Student: The target is an HTH domain-containing protein from Flavobacteriales: MRIRTIQKLIDLITQENTGNAKKISVLLGISERMVYKYLQILKQDFNAPVVFCRKKNSYVYTEKGNLNLYWQKK

The starting binder is an antibody Fv: VH: QVQLVESGAEVKKPGSSVKVSCKASGGSINSRAFSWVRQAPGRGLEWMGRFLPSYDDANYAQNFPGRVTITADKSTSTVYMELRSLTSDDTAVYYCARAGGTNSLGVWGQGTMVTVSS VL: AIRMTQSPSTLSASVGDRVTITCRASQTVYDNLAWYQQKPGKAPKLLIYDTDNLQSGVPSRFSGSGSGTEFTLTISSLQPDDFATYYCQQLVSEPVFTFGQGTRLEIK

Predicted structure:
Amino acid sequence: MRIRTIQKLIDLITQENTGNAKKISVLLGISERMVYKYLQILKQDFNAPVVFCRKKNSYVYTEKGNLNLYWQKK
Amino acid sequence: QVQLVESGAEVKKPGSSVKVSCKASGGSINSRAFSWVRQAPGRGLEWMGRFLPSYDDANYAQNFPGRVTITADKSTSTVYMELRSLTSDDTAVYYCARAGGTNSLGVWGQGTMVTVSS
Amino acid sequence: AIRMTQSPSTLSASVGDRVTITCRASQTVYDNLAWYQQKPGKAPKLLIYDTDNLQSGVPSRFSGSGSGTEFTLTISSLQPDDFATYYCQQLVSEPVFTFGQGTRLEIK
Repeated sequence: MRIRTIQKLIDLITQENTGNAKKISVLLGISERMVYKYLQILKQDFNAPVVFCRKKNSYVYTEKGNLNLYWQKK
Repeated sequence: QVQLVESGAEVKKPGSSVKVSCKASGGSINSRAFSWVRQAPGRGLEWMGRFLPSYDDANYAQNFPGRVTITADKSTSTVYMELRSLTSDDTAVYYCARAGGTNSLGVWGQGTMVTVSS
Repeated sequence: AIRMTQSPSTLSASVGDRVTITCRASQTVYDNLAWYQQKPGKAPKLLIYDTDNLQSGVPSRFSGSGSGTEFTLTISSLQPDDFATYYCQQLVSEPVFTFGQGTRLEIK
């Protein structure tokens, strides 16, 4: 898994501009298998509410929230 | 935990419609996808459609051409499935189900028996 | 639509047996496959998601394996509570998901 690639996917979902898995595969330069693996990681490991919305032709988040992959100074 | 409670059994005549309700306890329905799945007596599970309340996005199986509508009422946390132009082939138990953190269906209603007879 | 075919349609087995049920997809579903258990008069219950992940509360005697087009559900030592019908479901052709026709596991 590449952190930069999953971050790009997170950003595309936030923008509601992913397309389906085939389009994501082309945009990110990864296999469709890897697209589904990254989506599974977001859903299962990050607990992100990611689903495919046909009206938007995009994966979307269904509630407000942030995925933060960076160290946060307190 | 979230529970899904469906409306009661119905007996319908051919040509009529049925609208089954599915009330989600314990919170908002906006963050989850809901599916309707039916099962004719002695038969397997048949996926009917999926609804995404937060985007008002409904998608249906092709074998229900124009006969199914899935909607929701967010104020009552209730999802509905309406099946029109009923025939005896539509006699089945109708389940609502909710996807958890994956697309798989982790929470199911108890099922609603719909009997279509003359 | 992706066609899901289970085998066998009916399986007779005894308590303590190792049982394997197979699910085949008409095209790759990658790892996007779930297994469900259903007892008569009851709603289905999720057993396994994403091919091999055990749902919380499901006994460890259940396991899943496979990828692509061929998947198996295994019960390592059959218990009386395991006599039920089992369904696979593909979850790759979002938003259209399809079930296998089911496998009925009976007491021998």

Where do they meet?

Tutor: Every structure and outcome here is a model's prediction rather than a measurement. Numbering runs sequentially along each chain; binder residues are marked heavy or light, and the rest are the target's. Heavy CDR-H2 lies against the stretch from Val51 to Thr62, while the light chain and heavy CDR-H3 face the helical surface from Glu32 to Gln44.

Student: With heavy A33E, heavy G101P and light S93L, would the binder lose grip?

Tutor: No, its predicted grip tightens, and this becomes the working design. The contacts don't explain why. Heavy Glu33 grazes Val51, heavy Pro101 grazes Lys43 as the glycine does, and light Leu93 makes no lasting contact.

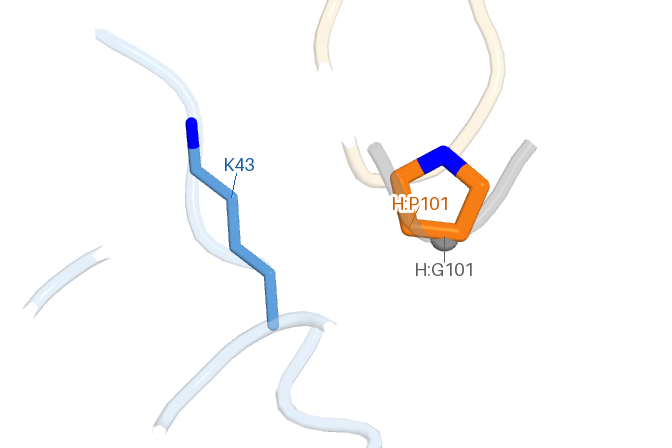
Heavy G101P near Lys43, with the old side chain gray, the new one orange and target residues blue. Dashes in these pictures mark polar contacts in a single prediction; the text goes by what most predictions agree on, which may be fewer bonds.

Student: How do heavy N30M, heavy S31D and light V92F affect affinity?

Tutor: Predicted affinity drops sharply, and no reliable pose emerges. Heavy Ser31 hydrogen-bonds to Thr62 and Glu63, so an aspartate may be repelled by Glu63, though the other edits could contribute.

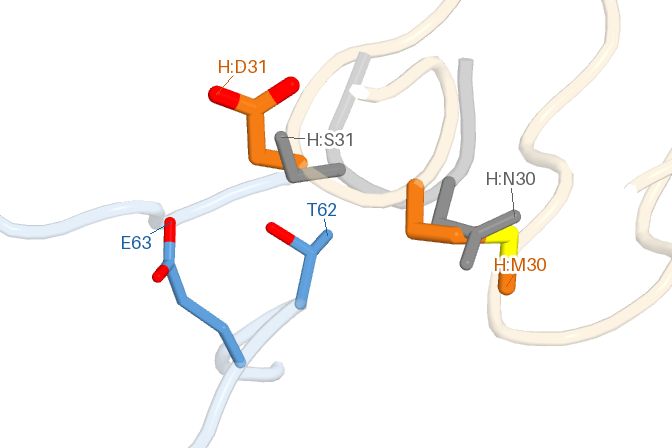
Heavy S31D and N30M with Thr62 and Glu63.

Student: Are heavy Y55S and light N53R worth it?

Tutor: Probably not; binding is predicted to fall steeply, with the pose uncertain. Heavy Tyr55 hydrogen-bonds to Glu16 and the Tyr61 backbone while resting against Cys53, Lys56 and Val60. Serine seems too short for that. Light Asn53 only brushes Gln40.

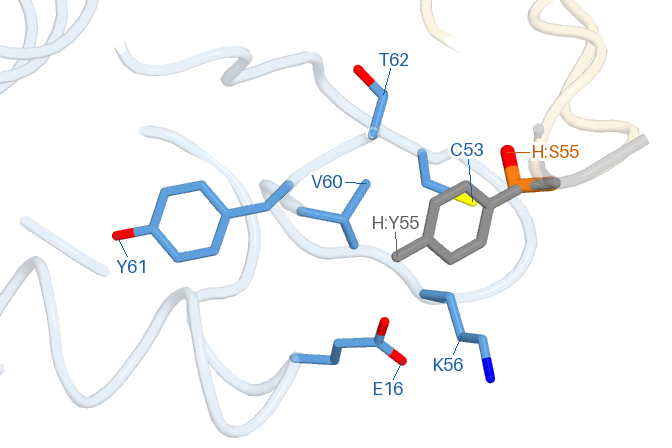
Heavy Y55S laid onto the earlier pose, with Glu16, Cys53, Val60 and Tyr61.

Student: Do heavy N103L, light Y30R and light Y49V weaken the interaction?

Tutor: Yes, the modelled interaction weakens greatly, leaving no dependable placement. Light Tyr30 lies against Glu32, Arg33 and Tyr36, so arginine might repel Arg33. The other two original residues only skim Lys43 and Gln44.

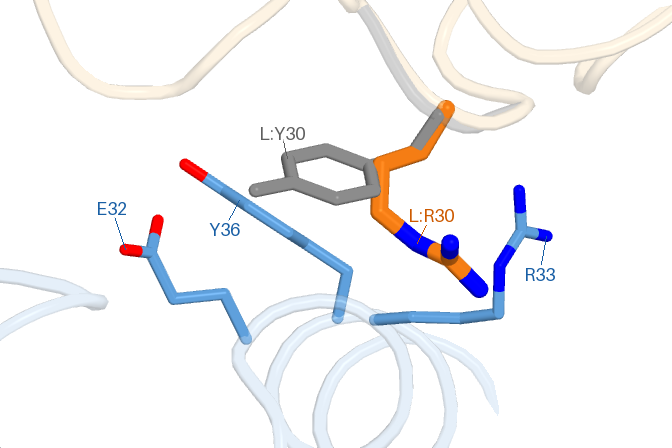
Light Y30R laid onto the earlier pose, with Glu32, Arg33 and Tyr36.

Student: Would heavy A99G and light V96P hurt how it sticks?

Tutor: No, they are expected to help, and both join the working design. Neither position holds a target contact before or after. Elsewhere, heavy Asp57 gains a salt bridge to Arg54, heavy Asn103 bonds to Gln40 and heavy Leu52 meets Cys53, though light Tyr30 loses its bond to Glu32. Glycine frees a backbone and proline restrains it, so the CDR3 loops may settle differently.

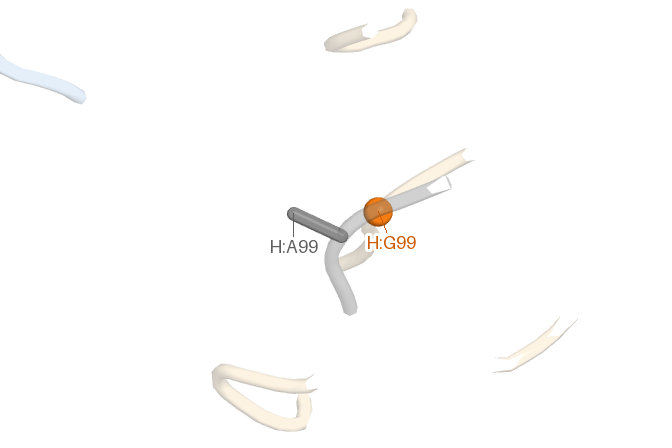
Heavy A99G, with no target residue near enough to draw.

Student: Would heavy D57Y, heavy A58K and light Y30E loosen its grip?

Tutor: Yes, its computed grip loosens drastically, with no trustworthy pose. Heavy Asp57 pairs with Arg54 and bonds to the Arg54 and Lys55 backbone. Removing that acid and adding lysine next door probably suits this positive patch poorly. The light edit also removes a ring from Tyr36's side.

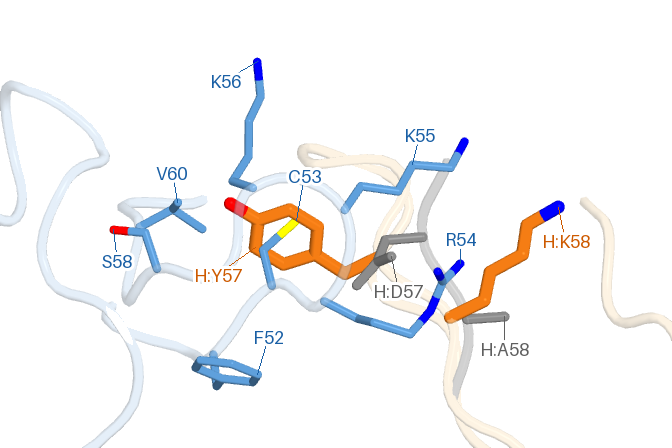
Heavy D57Y and A58K laid onto the earlier pose, with Cys53, Arg54 and Lys55.

Student: Evaluate heavy S54T, Y55S and P101Q.

Tutor: Predicted affinity decreases greatly. Heavy Thr54 meets Thr62, and heavy Gln101 adds bonds to the Asn47 and Ala48 backbone. But heavy Ser55 replaces the tyrosine's whole network with a backbone bond to Lys55, plausibly the main cost.

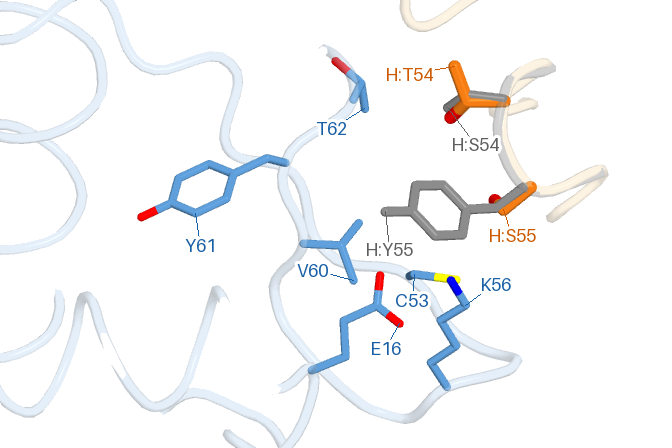
Heavy Y55S and S54T with Glu16, Val60, Tyr61 and Thr62.

Student: Are light Y30F and E94D worth making?

Tutor: Probably not; binding is predicted to fall. Light Phe30 keeps the packing against Arg33 and Tyr36. Light Glu94 reaches Asn20, Phe52, Tyr59 and the Ala21 backbone, whereas aspartate keeps only Tyr59 and picks up Tyr36. The charge is unchanged, so reach may matter.

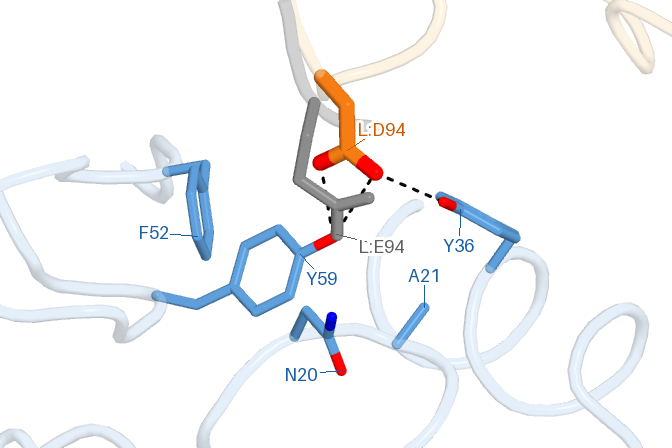
Light E94D with Asn20, Ala21, Tyr36, Phe52 and Tyr59.

Student: Do heavy P101S and light E94Y weaken the interaction?

Tutor: Yes, severely, in the prediction. Light Tyr94 still touches Phe52 but lacks the glutamate's hydrogen bonds to Ala21 and Tyr59. Heavy position 101 also loses its backbone bond to Gln44, so either edit could be responsible.

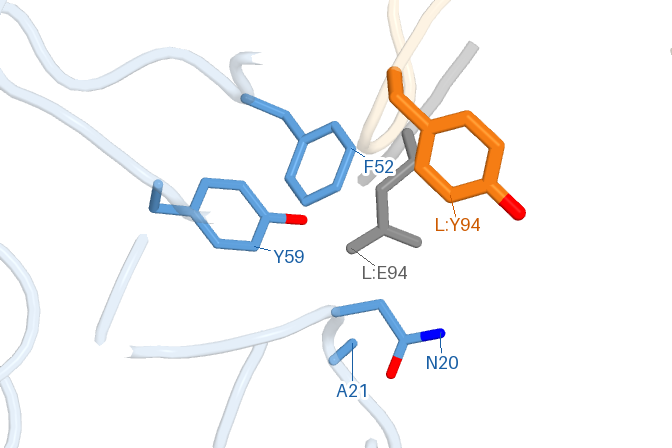
Light E94Y with Asn20, Ala21, Phe52 and Tyr59.

Student: Would heavy L52F, heavy S54R and light D50S hurt?

Tutor: Yes, they're predicted to hurt badly, and the binder cannot be placed reliably. Heavy Leu52 fits against Val51 and Cys53, with heavy Ser54 skimming Thr62, so bulkier residues may crowd the strands. Light Asp50 only brushes Gln40 and Gln44.

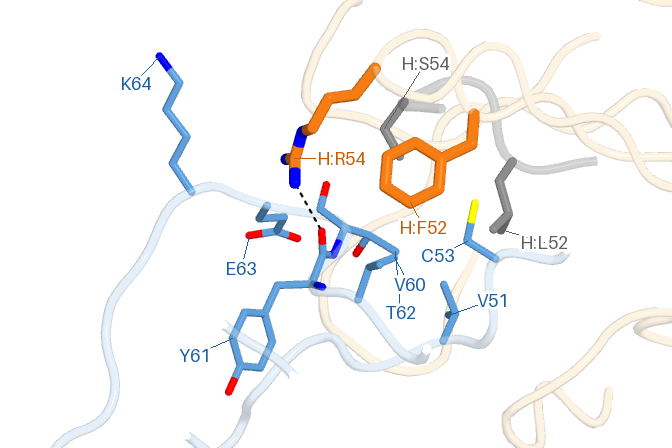
Heavy L52F and S54R with Val51, Cys53 and Thr62.

Student: With heavy S54D and light D31Y, would it lose grip?

Tutor: Yes, its modelled grip loosens a great deal. Light position 31 trades a hydrogen bond and packing with Tyr36 for contact with Gln44. Heavy Asp54 leaves Thr62, and heavy Ser31 loses its bond there, so both chains seem disturbed.

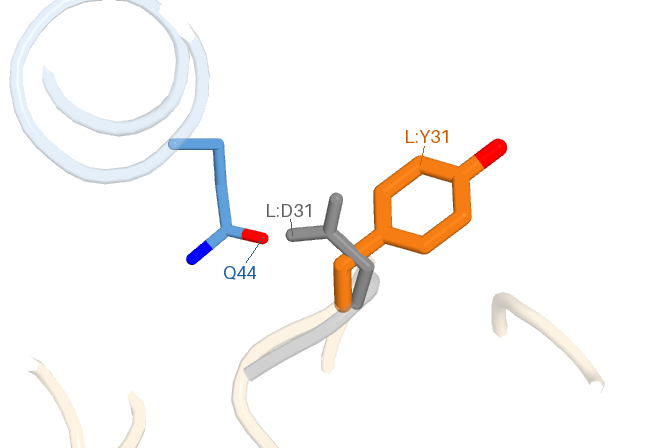
Light D31Y with Gln44, the old binder laid onto the new pose.

Student: What do heavy Y55F and D56W do to affinity?

Tutor: Computed affinity falls steeply, and the pose shifts. Phenylalanine lacks tyrosine's hydrogen-bonding hydroxyl, and tryptophan cannot replace heavy Asp56's salt bridge to Lys55. Neither new residue holds a contact, suggesting that rings alone don't suffice here.

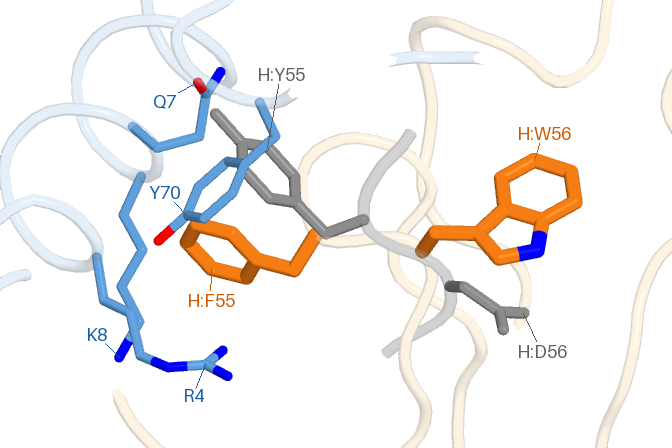
Heavy Y55F and D56W with Arg4, Gln7, Lys8 and Tyr70, the old binder laid onto the new pose.

Student: Is a step with heavy D56L and light E94T worthwhile?

Tutor: Probably not; a large fall in binding is predicted, without a credible pose. Leucine gives up the charge that pairs with Lys55, and threonine probably cannot span Ala21 and Tyr59 as glutamate does.

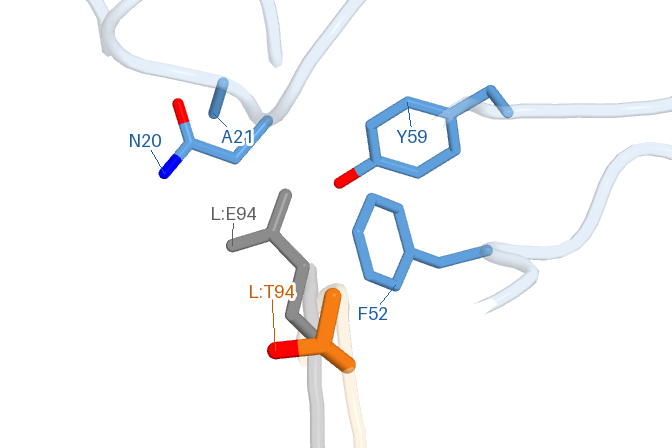
Light E94T with Asn20, Ala21, Phe52 and Tyr59.

Student: Do heavy F34H, heavy N103G and light V92Y weaken the interaction?

Tutor: Yes, it is predicted to be far weaker. Glycine loses heavy Asn103's bonds to Gln40 and Lys43, and light position 92 swaps Tyr36 packing for a bond to Glu32. Heavy position 34 stays off the target, but histidine might unsettle the antibody's own packing.

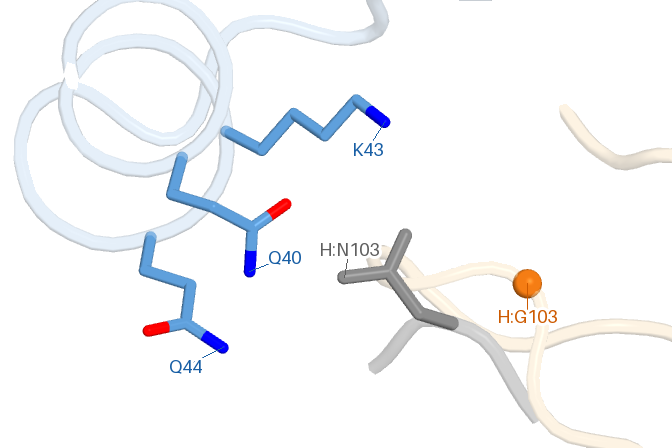
Heavy N103G with Gln40, Lys43 and Gln44.

Student: Would heavy L52F with light E94D hurt?

Tutor: Yes, it's expected to hurt a lot, leaving the pose unresolved. Light E94D appears in an earlier, milder loss, which casts suspicion on a larger side chain against Val51 and Cys53. Still, no step tests heavy L52F alone.

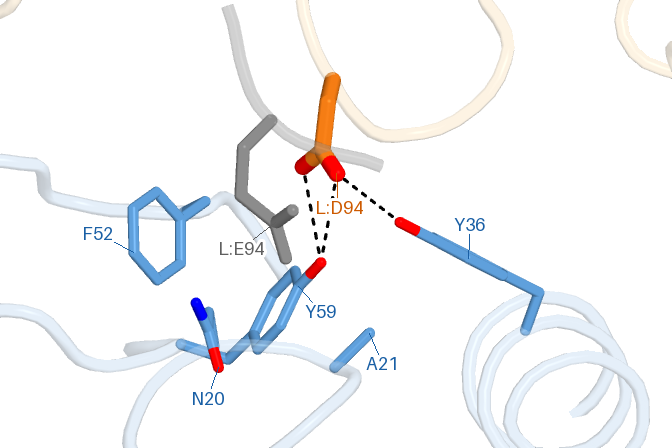
Light E94D with Ala21, Tyr36, Phe52 and Tyr59.

Student: Would heavy R50T and light N32R cost it grip?

Tutor: No, its predicted grip stays about the same, so the working design stands. Heavy Thr50 loses the arginine's bond to the Phe52 backbone. Light Arg32 keeps Tyr36 and adds a bond to Gln40, but sits near the positive Lys43. Gains and losses may cancel.

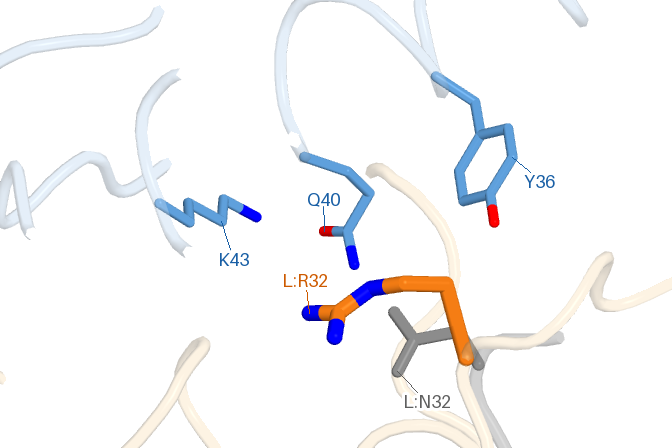
Light N32R with Tyr36, Gln40 and Lys43.

Student: Evaluate heavy T102P and light L93V.

Tutor: Modelled affinity decreases sharply. In the working design, light Leu93 now nestles against Ala21, Glu32 and Tyr36, and its backbone bonds to Tyr59. The shorter valine merely grazes Tyr36. Heavy Pro102 adds packing against Lys43 and Gln44, but heavy Asn103 loses Gln40, so both edits may contribute.

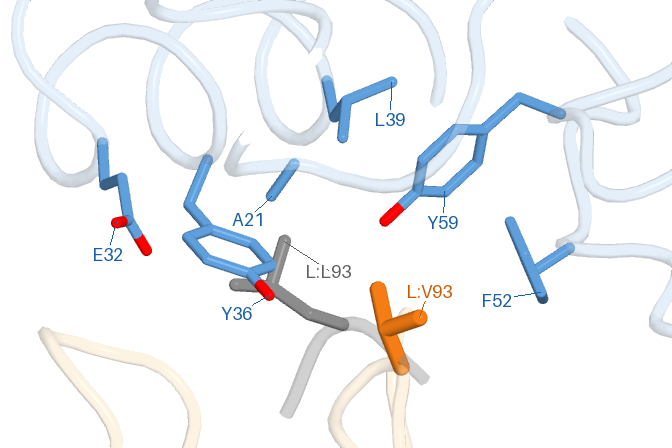
Light L93V with Ala21, Glu32, Tyr36 and Tyr59.

Student: Are heavy D56Y and light E94Y worth it?

Tutor: Probably not; binding is predicted to plunge, with no convincing pose. Tyrosines replace the acid that pairs with Lys55 and the one that bonds to Ala21 and Tyr59. Added bulk apparently cannot stand in for those polar links.

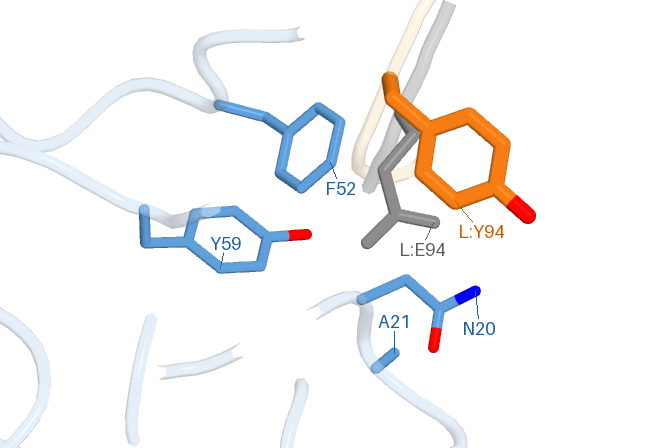
Light E94Y with Ala21, Phe52 and Tyr59.

Student: Which design comes out best?

Tutor: The one carrying heavy A33E, A99G and G101P with light S93L and V96P. It is predicted to bind far better than the start, with a confidently modelled interface: VH: QVQLVESGAEVKKPGSSVKVSCKASGGSINSREFSWVRQAPGRGLEWMGRFLPSYDDANYAQNFPGRVTITADKSTSTVYMELRSLTSDDTAVYYCARGGPTNSLGVWGQGTMVTVSS VL: AIRMTQSPSTLSASVGDRVTITCRASQTVYDNLAWYQQKPGKAPKLLIYDTDNLQSGVPSRFSGSGSGTEFTLTISSLQPDDFATYYCQQLVLEPPFTFGQGTRLEIK

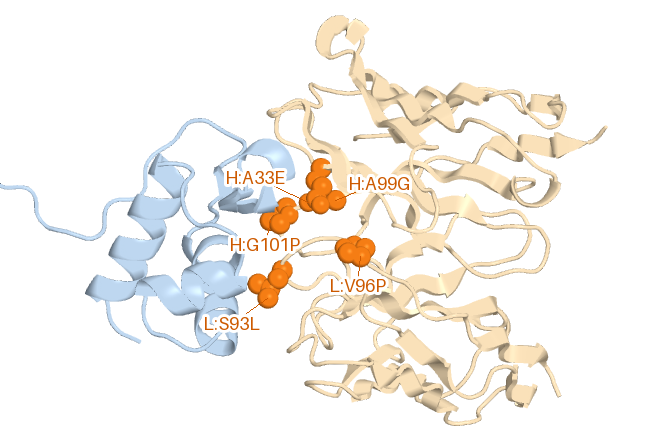
The final complex, with the target pale blue, the binder pale orange and side chains that differ from the start as orange spheres.

Student: So what does this target want from a binder?

Tutor: Every step combines edits, so individual preferences are inferences. In heavy CDR-H2, the predictions favor leucine at 52 against Val51 and Cys53, tyrosine at 55 for both packing and hydrogen bonds, and aspartates at 56 and 57 facing Lys55 and Arg54.

Along the helix, they favor a ring at light 30 and leucine at light 93 around Tyr36, with hydrogen-bonding side chains at light 31 and heavy 103. Light 94 does best as glutamate, long enough to reach Ala21 and Tyr59. Glycine at heavy 99 and proline at light 96 help as a pair, apparently indirectly.

They disfavor removing those acids, shortening the side chains that reach into the site, and crowding heavy CDR-H2 with bulky or positive residues.